The target is L-rhamnose mutarotase from Bacteroides thetaiotaomicron.

Target sequence: MKREAFKMYLKPGYEAEYEKRHAAIWPELKALLSKNGVSDYSIYWDKETNILFAFQKTEGEGGSQDLGNTEIVQKWWDYMADIMEVNPDNSPVSIPLPEVFHMD

Starting minibinder sequence: SNPLADLYVRLFLQQPETRAEIDRFFDEIIAQIKKEGQPGSAEAVRELEELRKLNLPFLQASQKVAAILKKNGLVSKAEFRAAFAKHPRSAPG

Co-folded model of the target and the binder:
């Protein structure tokens, strides 16, 4: 089990829309994440910076964790691209954060 | 495949930080554009040289570089997607 953290950037004024879209997360996307070992996926919004801080646990290693190449994730990225800062392929700008402390 | 898109992604993933590294990123992209000589190349190069002068942090610079490449018809969204797909990425956001 690996813990991962990363940050993303929400466009100003879209915090309610971001929450609404995730509350209605596509069942196919949720199932894909669970099937590929993603759990404890939480996203926190920092109002002062509009940074989104994401945390998750992942199981295993290797190609099964490459969800960005799946059609459903690419559709989710396209759907979310109007309210987030994105790369040229519409994936969210995502900066990994190193773990500096953990306590059970 | 689009060699310019592949180059952009490879250089982007190296995460340039210093001024010299960011200048090399611009140099490499501009050299590839000139080598390919497609329609839109001259305008893209001019826009990239003006952008370089702003000394933006890499993330901002890279986003604007990608926008210039799309605007001038040198790389499409689909071509960027194909180039990024060659590299593993994790959860969807």
């Amino acid at each position: 089990m690996k813990r991962e953290a990363f940050k993303m950037y929400l466009k100003p004024g879209y915090e309610a829309e971001y929450e609404k879209r995730h509350a209605a997360i596509w069942p196919e996307l949720k199932a894909l994440l669970s099937k590929n070992g993603v759990s404890d996926y939480s996203i926190y919004w920092d109002k002062e910076t509009n940074i989104l801080f994401a945390f998750q646990k992942t199981e295993g290693e290797g190609g099964s964790q490459d969800l960005g190449n799946t059609e459903i994730v690419q559709k989710w990225w396209d759907y979310m691209a109007d309210i987030m800062e994105v790369n040229p392929d519409n994936s969210p700008v995502s900066i990994p954060l190193p773990e500096v402390f953990h306590m059970d | 495949s689009n060699p310019l898109a592949d180059l952009y992604v490879r250089l982007f993933l190296q995460q340039p930080e210093t001024r010299a590294e960011i200048d090399r990123f611009f140099d490499e992209i501009i050299a590839q554009i000139k080598k390919e000589g497609q329609p839109g190349s001259a305008e893209a190069v001019r826009e990239l040289e003006e952008l370089r002068k702003l000394n933006l942090p890499f993330l901002q610079a890279s986003q604007k570089v990608a926008a210039i490449l799309k605007k001038n018809g040198l790389v499409s969204k689909a071509e960027f997607r194909a180039a990024f797909a060659k590299h593993p990425r994790s959860a969807p956001g």

All structures here are computed, so every effect on binding is a prediction rather than a measurement.

## Mutant 1: S90H

Problem: Binder loop residue S90 only grazes target E4, Q65 and L67. True or false: with S90H, the binder no longer binds as well as its parent, the starting design.

Solution: False; it is predicted to bind about as well, and the parent stays. The histidine cannot be placed reliably, so its contacts are unknown.

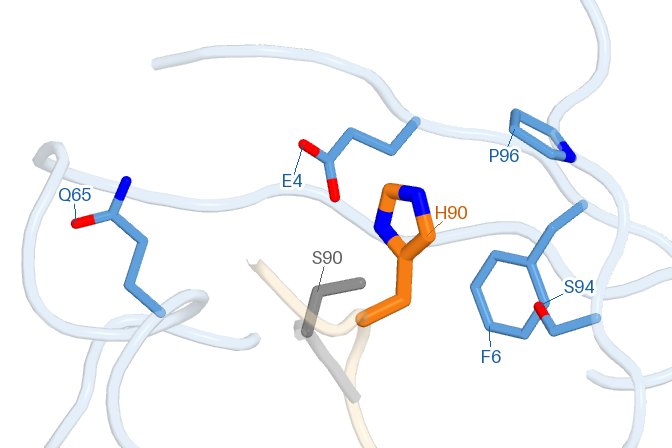
S90H near target E4, F6 and Q65, with the old side chain gray, the new one orange and target residues blue. Only one of the repeated predictions is pictured each time, with dashes for its possible hydrogen bonds; the discussion ignores those that don't recur across predictions.

## Mutant 2: F80R

Problem: F80, in binder helix 5, rests against target loop residues P88 and D89. Does F80R improve binding, or is it a liability?

Solution: It is a predicted liability and is dropped. The new pose is uncertain, but a flexible, charged side chain probably covers proline less well than an aromatic ring does.

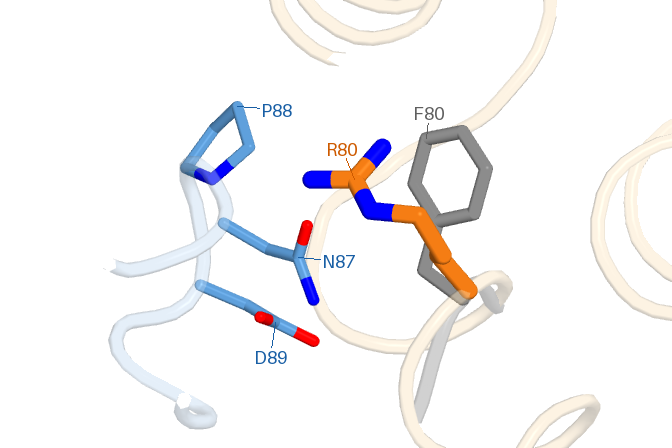
F80R near target N87, P88 and D89, with the old binder overlaid on the new pose.

## Mutant 3: F84K

Problem: One helical turn along, binder F84 lies against target N87, P88 and D89. Tell me if F84K compromises binding.

Solution: Yes, predicted binding is compromised, so F84 stays. No dependable pose emerges. Although lysine could in principle pair with target D89, this site seems to prefer a broad nonpolar surface.

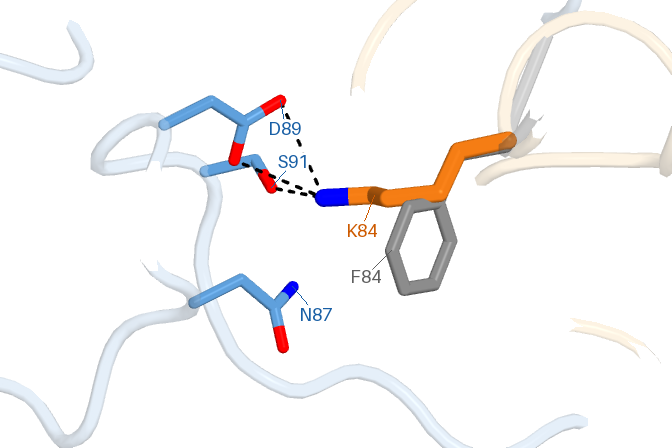
F84K near target N87, D89 and S91, with the old binder overlaid on the new pose.

## Mutant 4: K77R

Problem: K77, in binder helix 5, forms a salt bridge with target D78. True or false: K77R would boost affinity.

Solution: False; computed affinity stays about level, and the parent is unchanged. Arginine's placement is unresolved, though it preserves the positive charge.

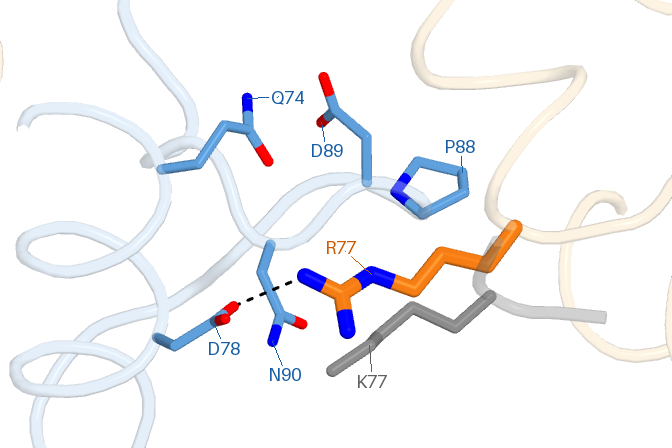
K77R near target Q74, D78 and N90.

## Mutant 5: R24G

Problem: R24, in binder helix 2, has no lasting contact with the target. True or false: with R24G, the binder no longer binds as well as the parent.

Solution: False; modeled binding is much the same, and R24 stays. Glycine also makes no lasting contact, which likely explains the indifference, despite some contact shifts elsewhere.

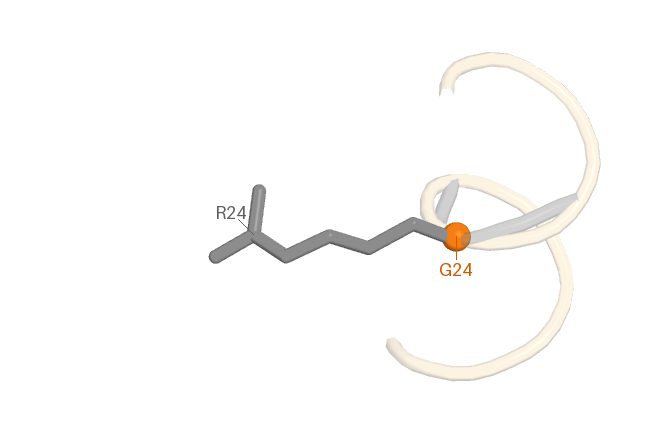
R24G, with the old binder overlaid on the new pose and no target residue near enough to draw.

## Mutant 6: A85K

Problem: A85, in binder helix 5, hydrogen-bonds through its backbone to target N69. Does A85K improve binding, or is it a liability?

Solution: It is a liability in the prediction, so alanine remains. Lysine may crowd a close backbone approach, but without a trustworthy pose that is conjecture.

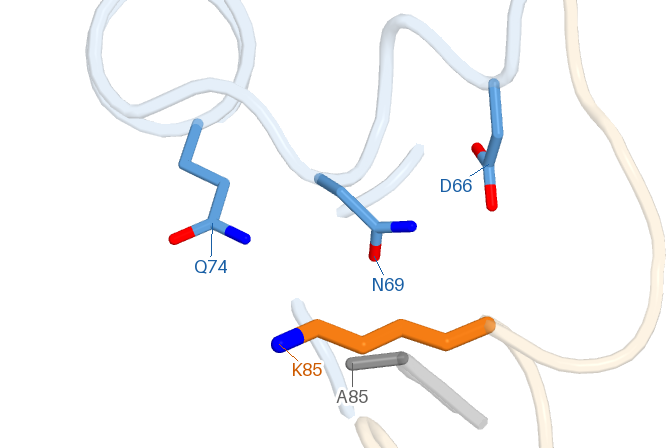
A85K near target D66, N69 and Q74.

## Mutant 7: S90Y

Problem: Binder S90 skims target E4, Q65 and L67. Tell me if the bulky replacement S90Y compromises binding.

Solution: No, predicted binding is intact, though without a gain the parent stays. The ring's position is uncertain. As with histidine, the result suggests that this loop site tolerates size without rewarding it.

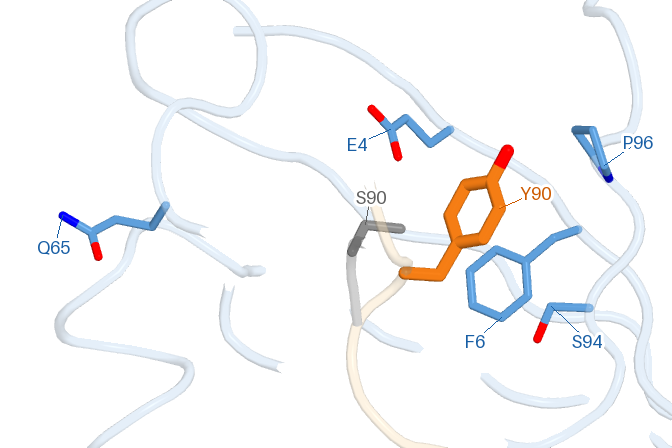
S90Y near target E4, F6 and Q65.

## Mutant 8: K77Q

Problem: Binder K77 pairs its charge with target D78. True or false: the uncharged replacement K77Q would boost affinity.

Solution: False; expected affinity stays roughly level, and K77 is retained. Glutamine only brushes target D78, P88 and N90. The lost salt bridge seems dispensable, although contact changes elsewhere could mask a cost.

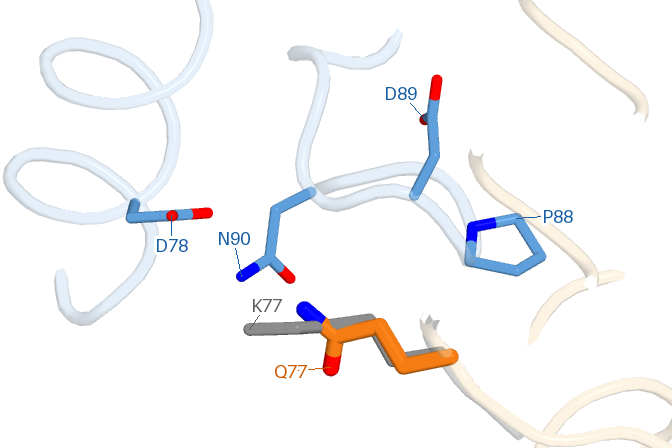
K77Q near target D78, P88 and N90.

## Mutant 9: K70M

Problem: K70, in binder helix 4, leans on target P88 and hydrogen-bonds to its backbone. True or false: with K70M, the binder no longer binds as well as the parent.

Solution: True, it is predicted to bind less well, and the replacement is dropped. The pose is unresolved, but methionine cannot donate lysine's side-chain hydrogen bond, a plausible cause.

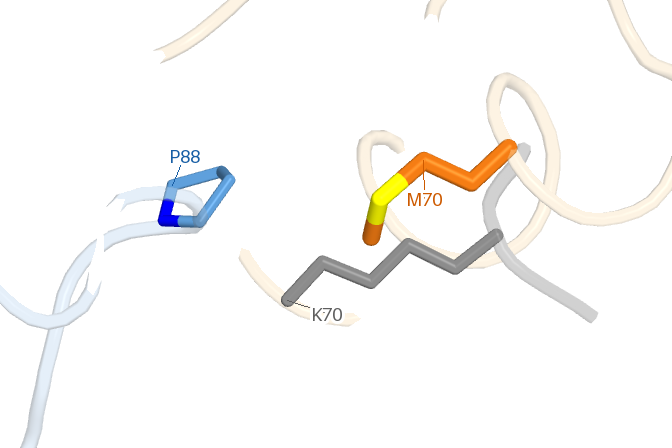
K70M beside target P88.

## Mutant 10: R81K

Problem: R81, in binder helix 5, lies against target Q74 and D89, forms a salt bridge with D78 and hydrogen-bonds to the D89 backbone. Does R81K improve binding, or is it a liability?

Solution: It slightly improves predicted binding, and this mutant becomes the parent. Lysine hydrogen-bonds to target Q74 and still rests on D89, but lacks the salt bridge and backbone bond. Binder Q15 gains contact with target I95 while some other contacts lapse. These exchanges do not clearly explain the small gain.

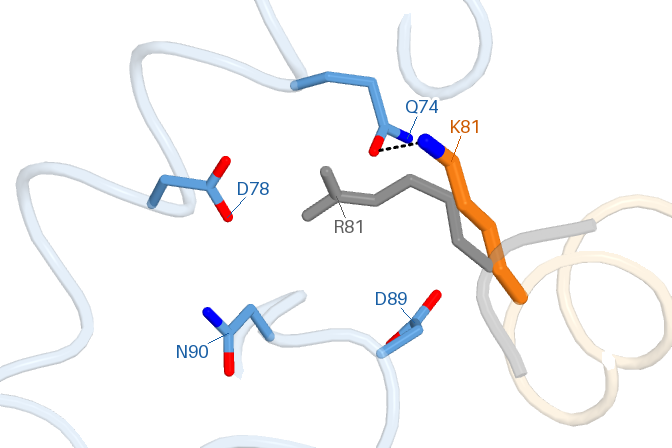
R81K near target Q74, D78 and D89.

## Mutant 11: L59Y

Problem: L59, in binder helix 4, touches target strand residue Y9 and loop residues E85 and V93. Tell me if L59Y compromises binding.

Solution: It doesn't; it strengthens modeled binding and joins R81K in the parent. Tyrosine sits against target Y9 and V93, where its flat ring may fit better than leucine. Adjustments elsewhere could contribute: binder Q63 hydrogen-bonds to the target V86 backbone, binder K81 forms a salt bridge with target D78, and the binder H87 backbone bonds to target N69.

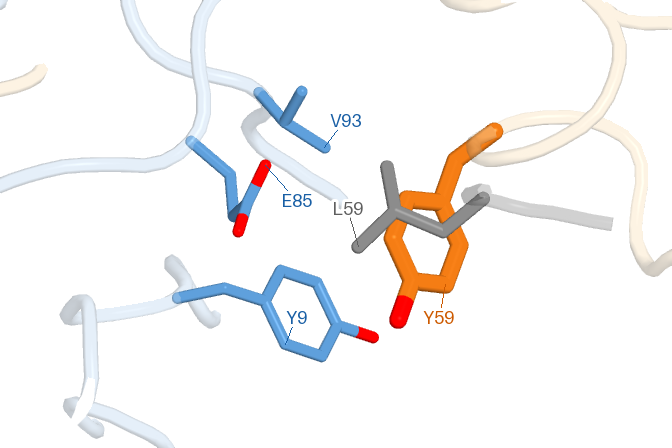
L59Y near target Y9, E85 and V93.

## Mutant 12: Q63M

Problem: Q63, in binder helix 4, hydrogen-bonds to target E85 and the V86 backbone. True or false: Q63M would boost affinity.

Solution: False; predicted affinity hardly moves, so Q63 stays. Methionine settles against target E85 and V93, and this packing may offset the lost hydrogen bonds.

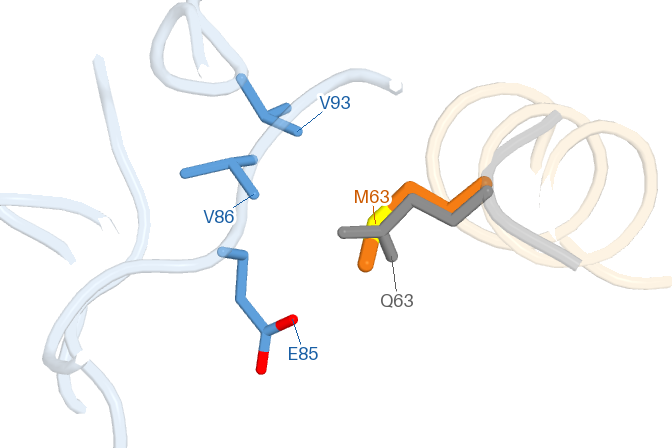
Q63M near target E85, V86 and V93.

## Mutant 13: F80V

Problem: Binder F80 rests on target P88 in the current parent. True or false: with F80V, the binder no longer binds as well.

Solution: True, computed binding is weaker, and F80 is kept. Valine still reaches target P88, but binder F84 loses its contact with that proline. Together with F80R, this suggests that the position needs both bulk and nonpolar character.

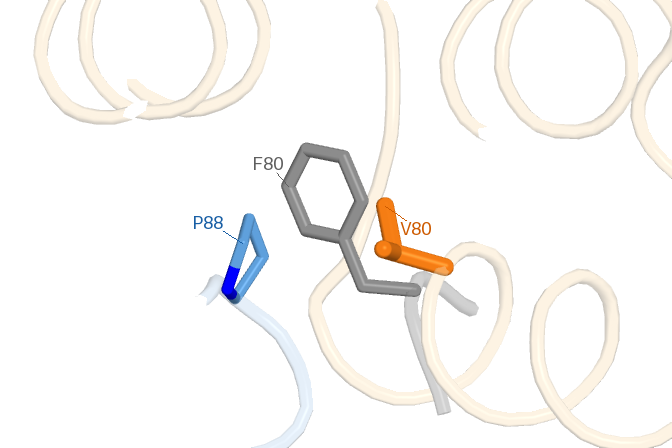
F80V beside target P88.

## Mutant 14: K81N

Problem: Binder K81 hydrogen-bonds to target Q74, pairs with D78 and lies along D89. Does K81N improve binding, or is it a liability?

Solution: It is a severe predicted liability and is discarded. Asparagine scarcely reaches target Q74, P88 and D89, and binder R89 loses its packing against target W77. The side chain is probably too short, and lacks the charge, to serve this acidic patch.

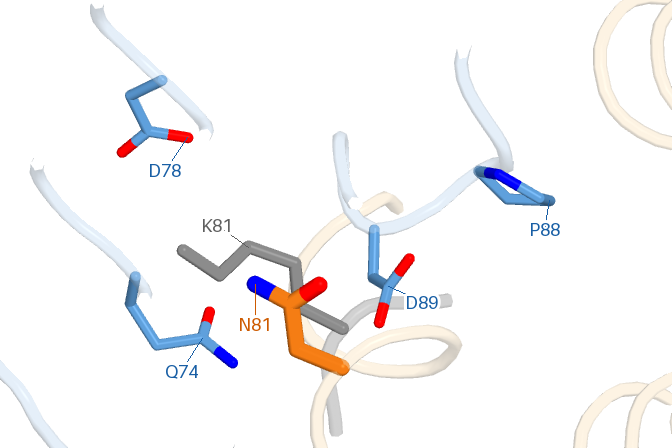
K81N near target Q74, D78, P88 and D89.

## Mutant 15: K35L

Problem: K35, in binder helix 2, makes no consistent target contact. Tell me if K35L compromises binding.

Solution: No, binding is expected to remain intact, and the parent stays. Leucine does not engage the target either, so the position probably matters little to the interface.

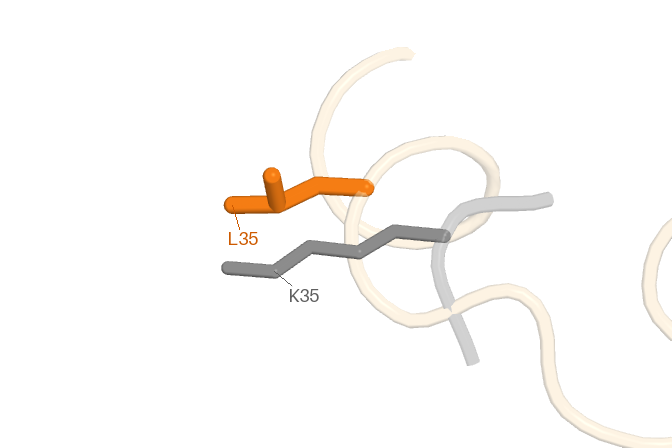
K35L, with no target residue near enough to draw.

## Mutant 16: K81Y

Problem: Binder K81 engages target Q74, D78 and D89. True or false: the aromatic replacement K81Y would boost affinity.

Solution: False; predicted affinity falls sharply, and lysine stays. There is no reliable pose to inspect. Since lysine and arginine both fare much better than asparagine or tyrosine, a positive charge on a long, flexible chain appears to be what counts.

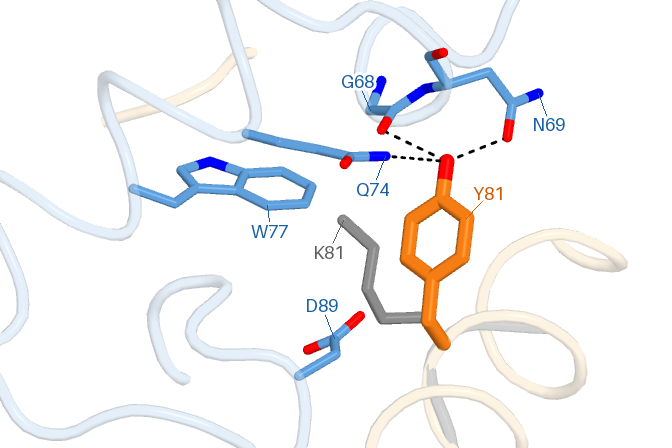
K81Y near target Q74, W77 and D89, with the old binder overlaid on the new pose.

## Mutant 17: G93V

Problem: G93 ends the binder's tail loop, and its backbone hydrogen-bonds to target H22, Y41 and W76. True or false: with G93V, the binder no longer binds as well as the parent.

Solution: False; it is now predicted to bind better, and G93V is carried into the parent. Valine keeps those bonds and nestles against target L29, L33, Y41 and W76. It likely fills a hydrophobic pocket that glycine leaves empty.

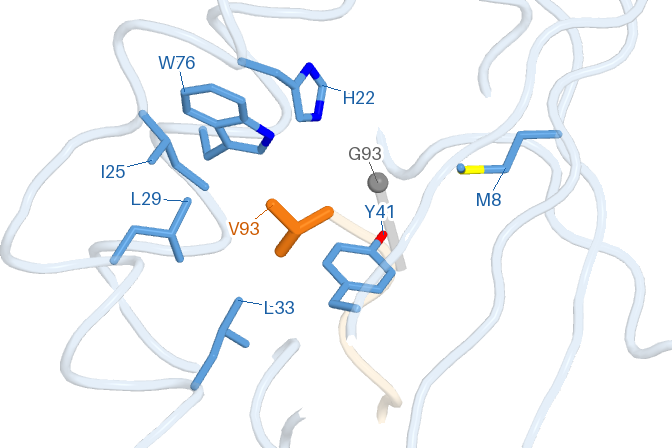
G93V among target H22, L29, L33, Y41 and W76.

## Mutant 18: S90Q

Problem: Binder S90 now makes only glancing contact with target Q65, G68 and W77. Does S90Q improve binding, or is it a liability?

Solution: Neither; it is neutral in the prediction, so serine remains. Glutamine lies against target S64 and Q65, with a hydrogen bond between its backbone and that of Q65. These polar contacts may merely replace ones with water.

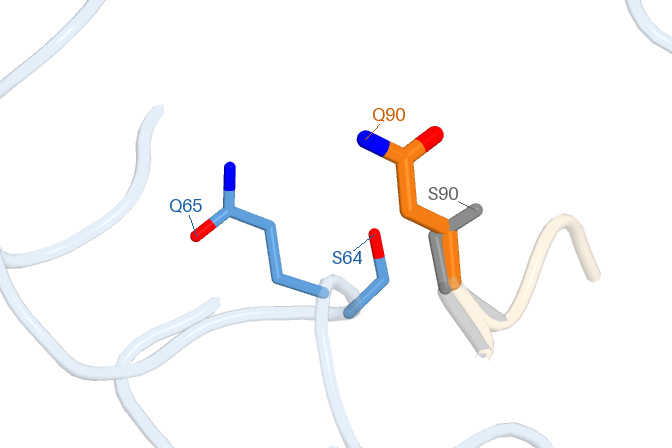
S90Q near target S64 and Q65.

## Mutant 19: Y59L

Problem: Binder Y59 sits against target Y9 and V93. Tell me if Y59L, which restores the starting residue, compromises binding.

Solution: Yes, predicted binding is badly compromised, and Y59 stays. Leucine touches target V93 but not Y9, and the binder H87 backbone loses its bond to target N69. Binder K70 and F80 regain contacts with target P88 and D89, respectively, apparently without compensating. The reversal supports the inference that tyrosine fits this patch better and helps seat the binder.

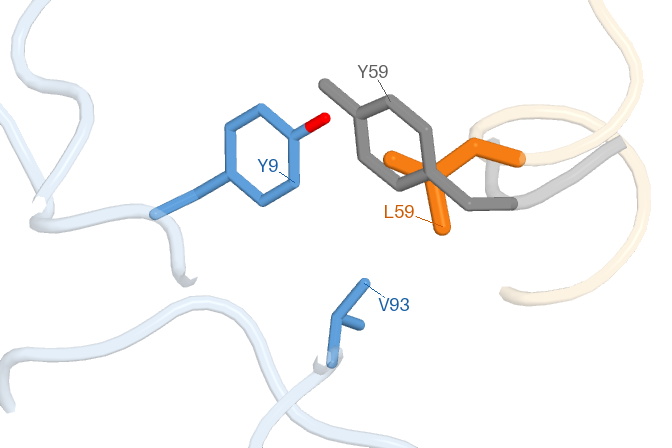
Y59L near target Y9 and V93.

## What the target wants

The best design carries L59Y, R81K and G93V. It is predicted to bind far better than the starting design, with moderate confidence in the modeled interface.

Final sequence: SNPLADLYVRLFLQQPETRAEIDRFFDEIIAQIKKEGQPGSAEAVRELEELRKLNLPFYQASQKVAAILKKNGLVSKAEFKAAFAKHPRSAPV

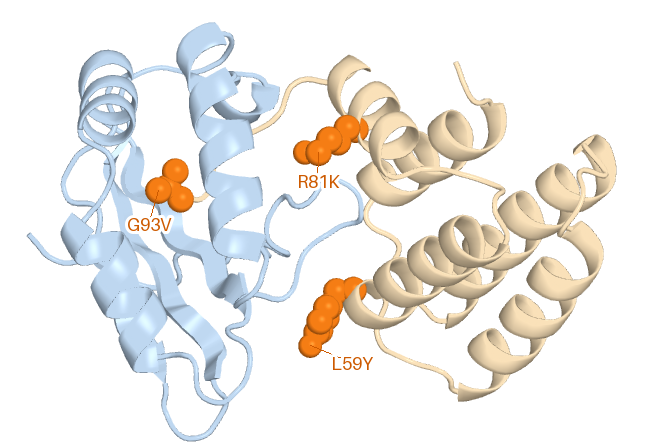
The final complex, with the target pale blue, the binder pale orange and the side chains that differ from the start as orange spheres.

The predictions favor tyrosine at binder position 59, against target Y9 and V93, and phenylalanines at binder positions 80 and 84, over the target loop at P88 and D89. At binder position 81 they favor a long, positive side chain facing target Q74, D78 and D89, with lysine slightly ahead of arginine. At binder position 93 they favor valine, which adds nonpolar contact with target L29, L33, Y41 and W76 while preserving the backbone hydrogen bonds. Binder R89 also makes extensive modeled contacts, including a salt bridge with target D89, but no mutant tests it.

On the binder, the predictions argue against leucine at 59, methionine in place of K70, arginine or valine at 80, asparagine or tyrosine at 81, and lysine at 84 or 85. The replacements tried at 24, 35, 63, 77 and 90 make little difference to predicted binding, even when they add contacts.